# Designing an antibody against an acyl carrier protein

The target is an acyl carrier protein from Lactobacillaceae: MALSREQIYEKLECEVAKRFEVSKDKIEGDHDFVKEIGADSIDVVELVVEVEDEFDIEIPDEELDSLTTLNKVSDYVYEHQGK

The starting antibody Fv, numbered sequentially along each chain: VH: QVQLQQSGPELVRPGVSVKISCKGSGYPIYVLTEHWVKQSHAKSLEWIGVFWEILKVINYNQKFKGRATMTVDKSSSTAYMELARLTSEDSAIYYCARVYLLPSHNQLNLYWGQGTSVTVSS VL: DIVLTQSPASLAVSLGQRATISCRASESVYKFRRNRLNWFQQKPGQPPKLLISAATNLASGVPARFIGSGSGTDFSLNIHPVEEDDTAMYFCQQTVKVPMTFGGGTKLEIK

In silico complex, binder last:
């Protein structure tokens, strides 16, 4: 069952808020997880694993370099959901 | 089984460099971080540096910056640490350690090499 | 740099009793929902082995008699019941700030 881009963004926004202990109203879709939020590589991978599980998708390791913001992760999930 | 195999013991004179290798083997895995750690004969542990795979950045402990050089050859799954201008205080066991993502379990794991003894003789 | 102070430097504990090892950080090691503090065991001639991650999370294959606790700056590792195989050096490590640092170590011996 396919989710809209907005539904995916809202689900991911909740995960980001929870993982990085920020309120949802302070989350910006274009903020870099590493540079602006202060995540390290392990934090990013753990987020990616949660995303893969929640949306039943597979994210190749080479995509990790590009999945640096909430917008980018949302776009990726939207484009790859359902397969 | 994931294994980290380090190069053998080094006996060197003061003032030279040593380059230690750390080769990964086992089931296909994804390296997230590569660490190097020094353990002196007083049993104390000192972190030398980390390579962050996603960031493609190396952070060095300031105590080793300018003397330690970390490199990675991904094609052979081998990491290297070169330590320059050795003194007797550098006599120690040097460990590599890696945080892996295991494809079959989709889990993070931490593995250590067996250690490389470096002895700087007078 | 975050300084980790372990105490005691050594202890000897009777078989079957409780060993308690303390690790105090010079500043908080809490970040993003985790106390980023690890505990390692190191037996002679071996590399360190991860026991506890994130202050309380038991590593795979480690017996439940190893219990980590604490938050912020004050942490402990409890071993109960202590077994003969527990004779080793124990180290805490913080991973919240670069340079990552270790405690000075605690030697545990079984009487």
């Amino acid at each position: 069952m396919a989710l809209s881009r907005e539904q995916i963004y809202e689900k991911l926004e909740c995960e980001v808020a929870k993982r990085f202990e920020v309120s949802k109203d302070k989350i910006e879709g274009d903020h870099d997880f590493v540079k602006e939020i202060g995540a390290d590589s392990i934090d990013v991978v753990e987020l990616v694993v949660e995303v893969e599980d929640e949306f039943d998708i597979e994210i190749p390791d080479e995509e990790l370099d590009s999945l640096t913001t909430l917008n980018k992760v949302s776009d990726y999930v939207y484009e790859h959901q359902g397969k | 089984q994931v294994q980290l195999q380090q190069s053998g013991p080094e006996l060197v004179r003061p003032g030279v460099s040593v380059k230690i290798s750390c080769k990964g083997s086992g089931y296909p895995i994804y390296v997230l971080t590569e660490h190097w750690v020094k353990q002196s004969h007083a049993k104390s542990l000192e972190w030398i540096g980390v390579f962050w795979e996603i960031l493609k950045v190396i952070n060095y402990n300031q105590k080793f910056k300018g003397r330690a050089t970390m490199t990675v050859d991904k094609s052979s799954s081998t990491a290297y640490m070169e330590l320059a201008r050795l003194t007797s205080e550098d006599s120690a066991i040097y460990y590599c350690a890696r945080v892996y993502l295991l494809p079959s379990h989709n889990q993070l794991n931490l593995y250590w090499g067996q250690g490389t003894s470096v002895t700087v003789s007078s | 740099d975050i300084v980790l102070t372990q105490s005691p430097a050594s202890l000897a504990v009777s078989l079957g009793q409780r060993a308690t090892i303390s690790c105090r950080a010079s500043e908080s090691v809490y970040k993003f929902r985790r106390n980023r503090l690890n505990w390692f065991q190191q037996k002679p001639g071996q590399p360190p082995k991860l026991l506890i991650s994130a202050a309380t999370n038991l590593a795979s294959g480690v017996p439940a008699r190893f219990i980590g606790s604490g938050s912020g700056t004050d942490f402990s590792l409890n071993i109960h019941p202590v077994e003969e195989d527990d004779t080793a050096m124990y180290f805490c490590q913080q991973t919240v700030k670069v340079p990552m640092t270790f405690g000075g170590g605690t030697k545990l011996e079984i009487k």

All structures and binding effects here come from computational prediction, and none is measured.

## The heavy-chain loops

Q: The starting antibody has no reliable pose to assign contacts from. What do heavy-chain L32→R, I54→Y, L55→F and L101→N do?

A: The result is a poorer predicted binder, so the start remains the parent. The pose is still uncertain, leaving no contacts to explain why.

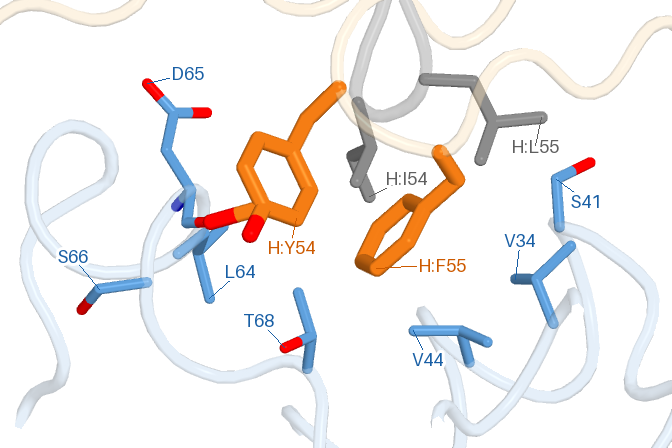
Heavy-chain I54→Y and L55→F with target V34, S41, V44 and L64, showing old side chains in gray, new ones in orange and the target in blue. Here and below, any dashes link polar atoms that lie close in one sampled model; the text follows the consensus of the predictions, so the two can differ.

Q: What about heavy-chain V57→Y in CDR-H2, again without known contacts?

A: It is predicted to stabilize the complex and becomes the parent. A defined pose emerges, with the tyrosine against target K35. Its larger ring probably reaches the lysine's hydrocarbon stem.

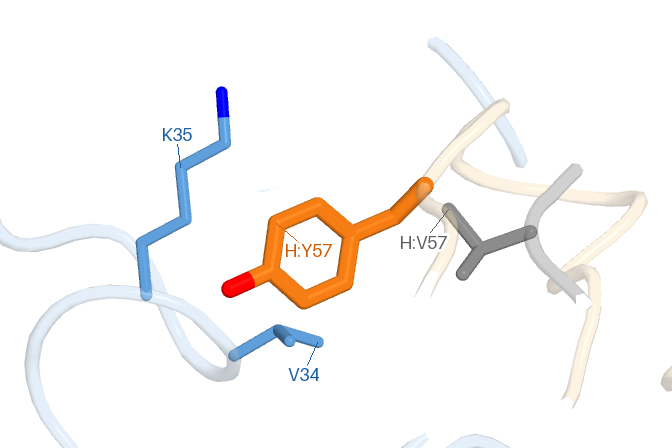
Heavy-chain V57→Y with target V34 and K35.

Q: Heavy-chain T33 grazes target S41, while heavy-chain V99 has no consistent partner. How do T33→D and V99→L fare?

A: The modelled interaction gets stronger, and both mutations are kept. D33 hydrogen-bonds to target S41, and the longer L99 reaches target I42. Either or both could outweigh the packing lost at target V45, E52 and L64.

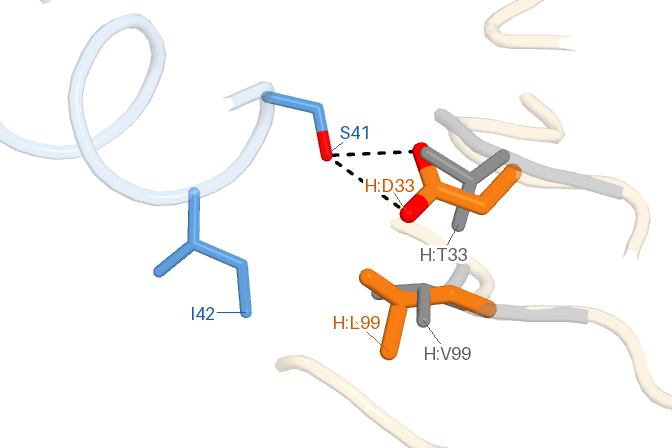
Heavy-chain T33→D and V99→L with target S41 and I42.

## CDR-L1 and the heavy-chain surface

Q: Heavy-chain L55 lies against target S41 and V44. Light-chain Y30 hydrogen-bonds to target E21, light-chain F32 covers target F20, I37 and G38, and light-chain R33 sits by target K18, R19 and E21. What follows from heavy-chain L55→V with light-chain Y30→E, F32→I and R33→E?

A: This design is predicted to bind much more weakly and is dropped. No dependable pose survives. Smaller hydrophobic side chains may lose packing, and the new glutamates may repel target E21.

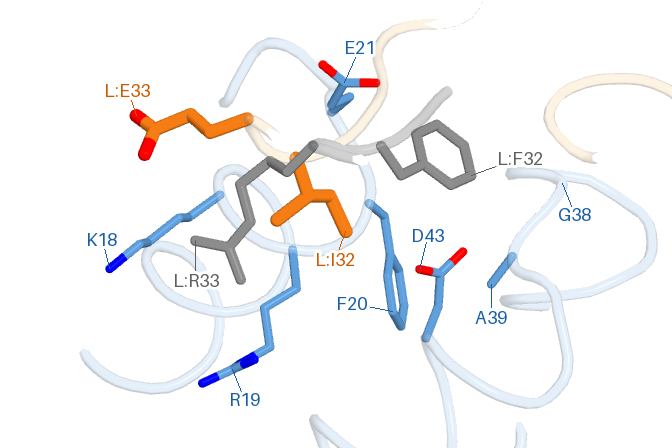
Light-chain F32→I and R33→E with target K18, R19, F20 and E21.

Q: Heavy-chain Y30 touches target D61, and heavy-chain D33 bonds to target S41. What if heavy-chain Y30→L, D33→N and L55→Y join light-chain F32→Y, with L55 and F32 placed as before?

A: The combination is predicted to destabilize the complex greatly, so the parent stands. Heavy-chain L30 moves to target L64, N33 keeps the S41 bond, and Y55 meets target V34, V44 and T68. Light-chain Y32 bonds to the target's I37 backbone. Contacts lost elsewhere may matter more, including heavy-chain L99 on target I42 and light-chain Y30's bond to target E21.

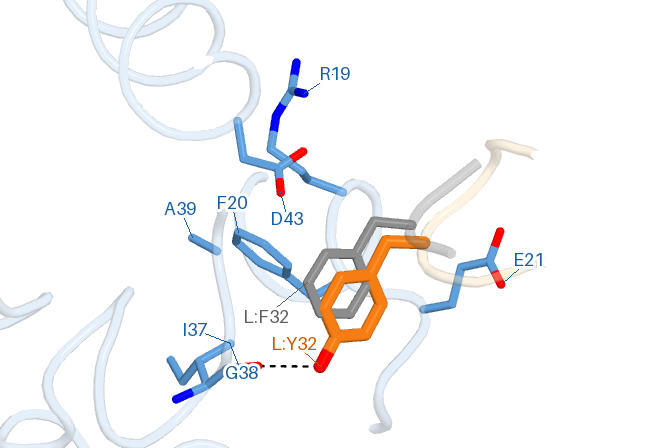
Light-chain F32→Y with target F20, I37 and G38.

Q: Heavy-chain L32 rests on target V45, while light-chain F32 and R33 flank the target's K18–E21 stretch. How does heavy-chain L32→Y do alongside light-chain F32→W and R33→K?

A: The modelled interaction gets weaker, and the design is set aside. Light-chain W32 spreads over more of the target, but K33 only brushes it and light-chain Y30 leaves target E21. Heavy-chain Y32 finds no steady partner. The tryptophan's extra surface apparently cannot offset these losses.

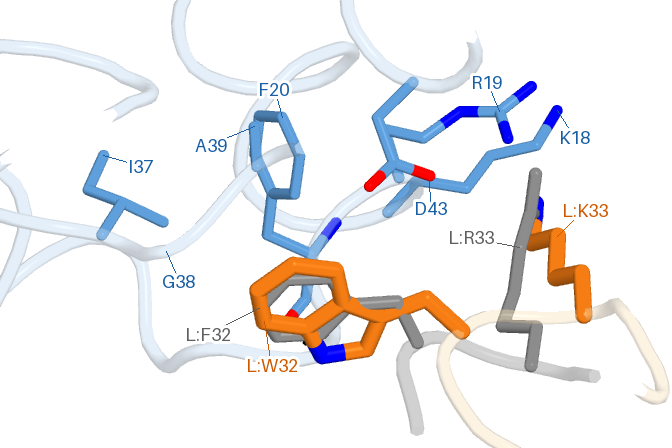
Light-chain F32→W and R33→K with target K18, R19, F20 and D43.

Q: Light-chain R34 forms salt bridges with target D43 and E46, light-chain R33 is near target K18 and R19, and heavy-chain D33 bonds to target S41. What comes of heavy-chain D33→Y with light-chain R33→D and R34→F?

A: They give a far poorer predicted binder without a reliable pose, and the parent stays. Removing a hydrogen bond and two positive charges at once may be too much against this acidic target.

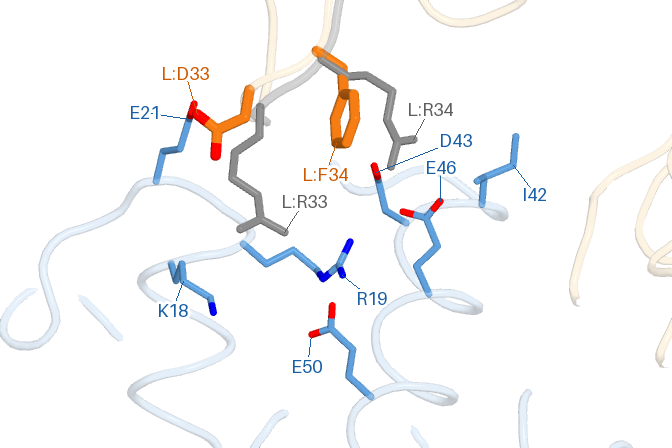
Light-chain R33→D and R34→F, overlaid on the parent's pose, with target R19, E21, D43 and E46.

## Around the target's central helix and D61

Q: Heavy-chain N106 in CDR-H3 only skims target V49. What does N106→P do?

A: Predicted binding is essentially unchanged, so N106 stays. The proline settles against V49, but this contact seems to add little.

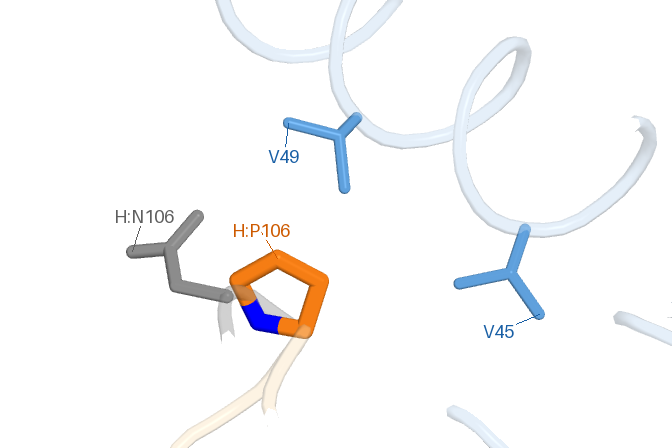
Heavy-chain N106→P with target V45 and V49.

Q: Heavy-chain L32, D33 and W52 contact the target at V45, at S41, and at V34 and D40, respectively. What happens with L32→F, D33→N and W52→N?

A: The design is predicted to bind far more weakly and is discarded. N33 retains the hydrogen bond, but F32 and N52 both disengage. Lost packing is a plausible cause, though the aspartate's charge could also matter.

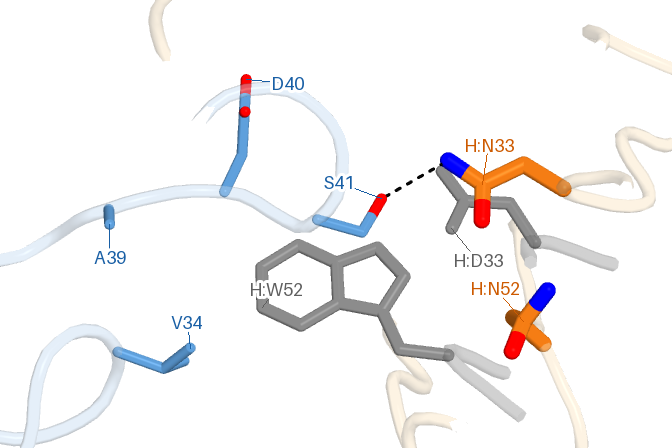
Heavy-chain W52→N and D33→N with target V34, D40 and S41.

Q: Heavy-chain Y30 in CDR-H1 leans on target D61. How does Y30→T compare?

A: It is a better predicted binder and becomes the parent. Threonine keeps the contact and adds a hydrogen bond to D61. Heavy-chain L32 also gains target S41, and heavy-chain L101 gains target V45, so the smaller side chain may help its neighbours settle.

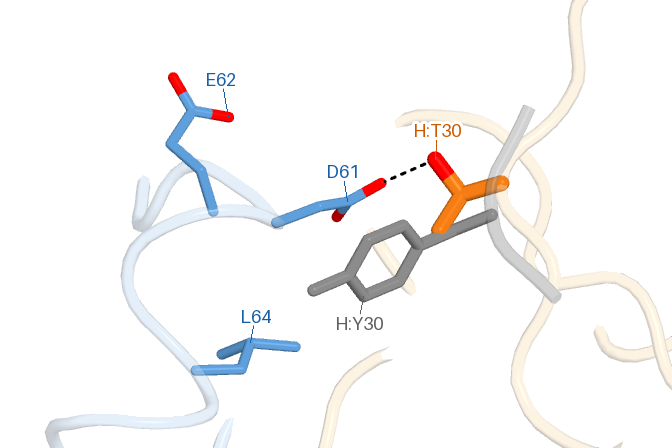
Heavy-chain Y30→T with target D61, E62 and L64.

Q: In this parent, light-chain R34 makes a salt bridge with target E46. What is the effect of R34→N?

A: The modelled interaction holds about level, and arginine is retained. Asparagine makes no lasting contact, suggesting that this bridge contributes little here.

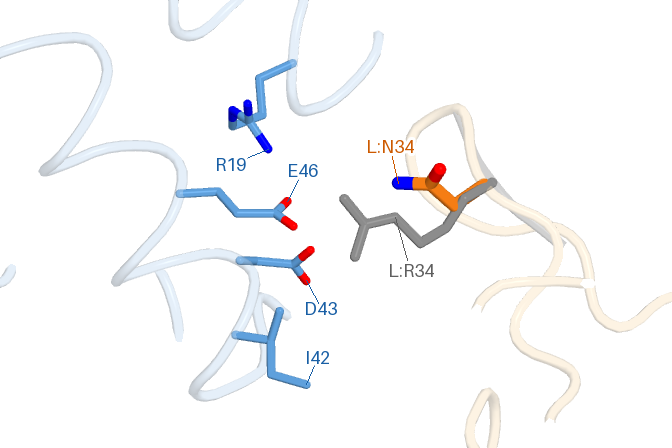
Light-chain R34→N with target D43 and E46.

## CDR-H2, CDR-H3 and the light-chain contacts

Q: Heavy-chain W52 covers target V34, D40 and S41, and heavy-chain L55 meets target S41, V44 and L64. Light-chain R33 touches target K18, E21 and the similarly charged R19. What do heavy-chain W52→M and L55→F do with light-chain R33→L?

A: Together they are predicted to stabilize the complex, and all are carried forward. Heavy-chain M52 keeps target D40, F55 spans target V34, S41 and V44, and I54 gains target D65. Light-chain L33 still lies against target K18 and R19, although light-chain Y30 loses target E21. Relieving charge repulsion while preserving packing may help, but no mutation is isolated.

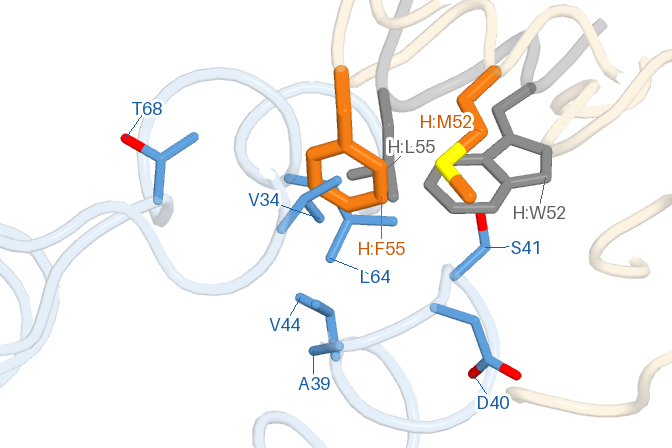
Heavy-chain L55→F and W52→M with target V34, D40, S41 and V44.

Q: Light-chain R36 forms salt bridges with target D40 and D43, while heavy-chain L102 and S104 and light-chain V98 have no steady partners. What about heavy-chain L102→V and S104→L plus light-chain R36→K and V98→Y?

A: This design is predicted to bind more tightly and takes over as parent. K36 preserves both bridges, and the other three remain unengaged. Light-chain F32 gains target D43 and light-chain R34 gains target I42, while a few other contacts fade. The contacts offer no clear explanation.

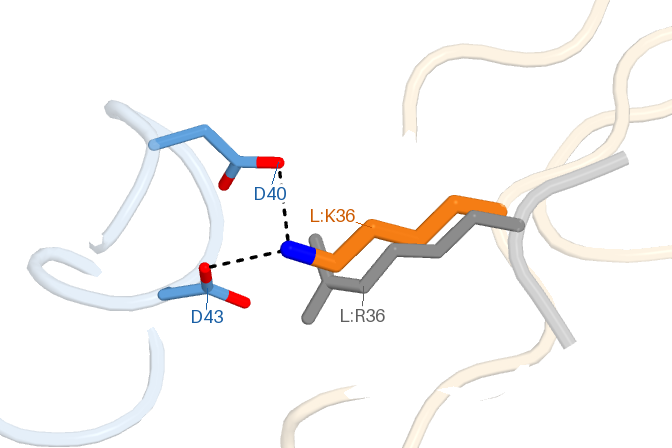
Light-chain R36→K with target D40 and D43.

Q: Heavy-chain I54 touches target L64 and D65, and heavy-chain L108 touches target I42. Light-chain F32 lies across the target's F20 region, and light-chain R34 now bridges target D40, D43 and E46. How do heavy-chain I54→N and L108→V fare with light-chain F32→H and R34→G?

A: They are predicted to destabilize the complex and are not kept. Both heavy-chain replacements retain their partners. Light-chain H32 bonds to target D43 but leaves G38 and A39, and light-chain G34 contacts nothing. Heavy-chain T30 and L32 also release target D61 and V45. The missing salt bridges may contribute, though asparagine was tolerated at 34 earlier, so the cost is probably shared.

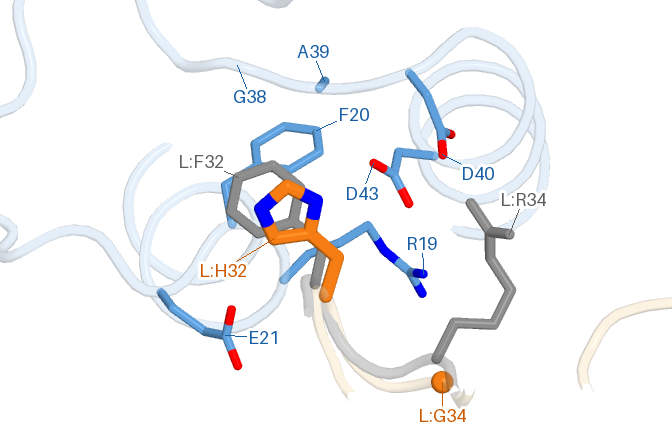
Light-chain F32→H and R34→G with target F20, E21, D40 and D43.

Q: Heavy-chain L101 spans target V45 and D61. What does L101→P change?

A: Predicted binding hardly moves, and leucine stays. Proline keeps only D61, and heavy-chain T30 loses its hydrogen bond there. Neither lost contact appears essential.

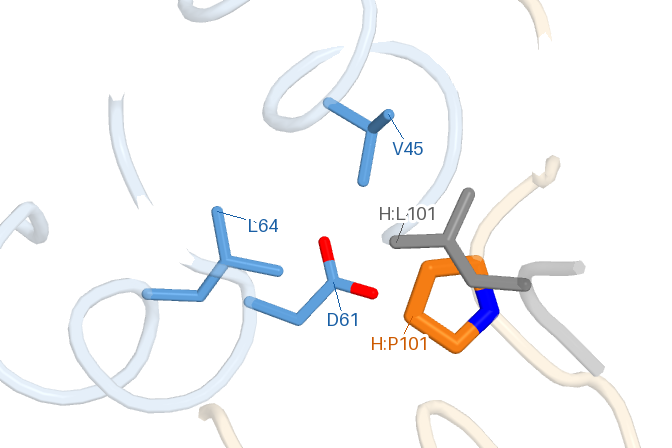
Heavy-chain L101→P with target V45, D61 and L64.

Q: Light-chain F32 contacts target F20, E21, G38, A39 and D43. How does F32→M do?

A: It is a comparable predicted binder, so the parent is unchanged. Methionine covers much the same patch and keeps the backbone hydrogen bond to target E21, suggesting that a ring is optional.

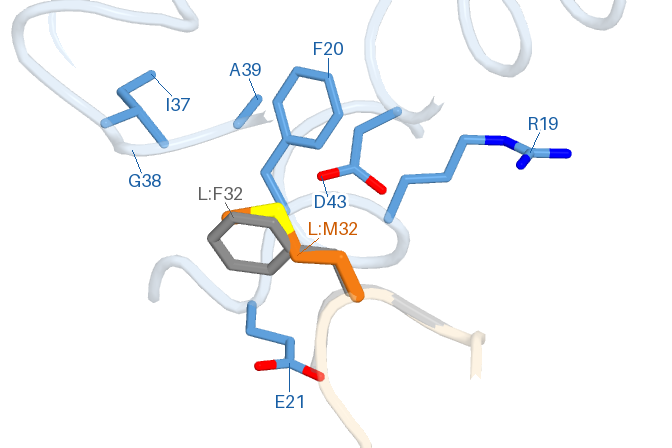
Light-chain F32→M with target F20, E21, A39 and D43.

## What the target wants

The best design is the parent that introduced light-chain K36, a far better predicted binder than the start, with a confidently modelled interface: VH: QVQLQQSGPELVRPGVSVKISCKGSGYPITVLDEHWVKQSHAKSLEWIGVFMEIFKYINYNQKFKGRATMTVDKSSSTAYMELARLTSEDSAIYYCARLYLVPLHNQLNLYWGQGTSVTVSS VL: DIVLTQSPASLAVSLGQRATISCRASESVYKFLRNKLNWFQQKPGQPPKLLISAATNLASGVPARFIGSGSGTDFSLNIHPVEEDDTAMYFCQQTVKYPMTFGGGTKLEIK

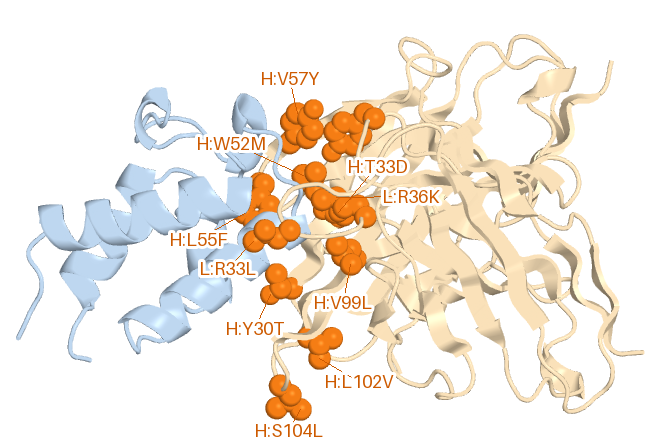
The whole final complex, with the target in pale blue, the antibody in pale orange and side chains that differ from the start as orange spheres.

The predictions favor hydrophobic packing around the target's S41–V45 stretch: heavy-chain L32 on S41 and V45, L99 and L108 on I42, and F55 on V34, S41 and V44. Nearby, heavy-chain M52 meets target D40 and Y57 meets target V34. Short polar side chains suit heavy-chain 30 and 33, where threonine and aspartate hydrogen-bond to target D61 and S41. The tyrosine at 57 and threonine at 30 have the clearest support, since each helped alone.

On the light chain, the predictions favor phenylalanine or methionine at 32 by target F20, leucine at 33 beside target R19, and a positive charge at 36 facing target D40 and D43. Light-chain R34 adds salt bridges, though it was replaceable in an earlier parent.

The changes to avoid are aromatics at heavy-chain 32, asparagine at heavy-chain 33 or 52, and acidic residues in CDR-L1. Each appeared only in poorer predicted binders, but always with other mutations, so their individual costs remain uncertain.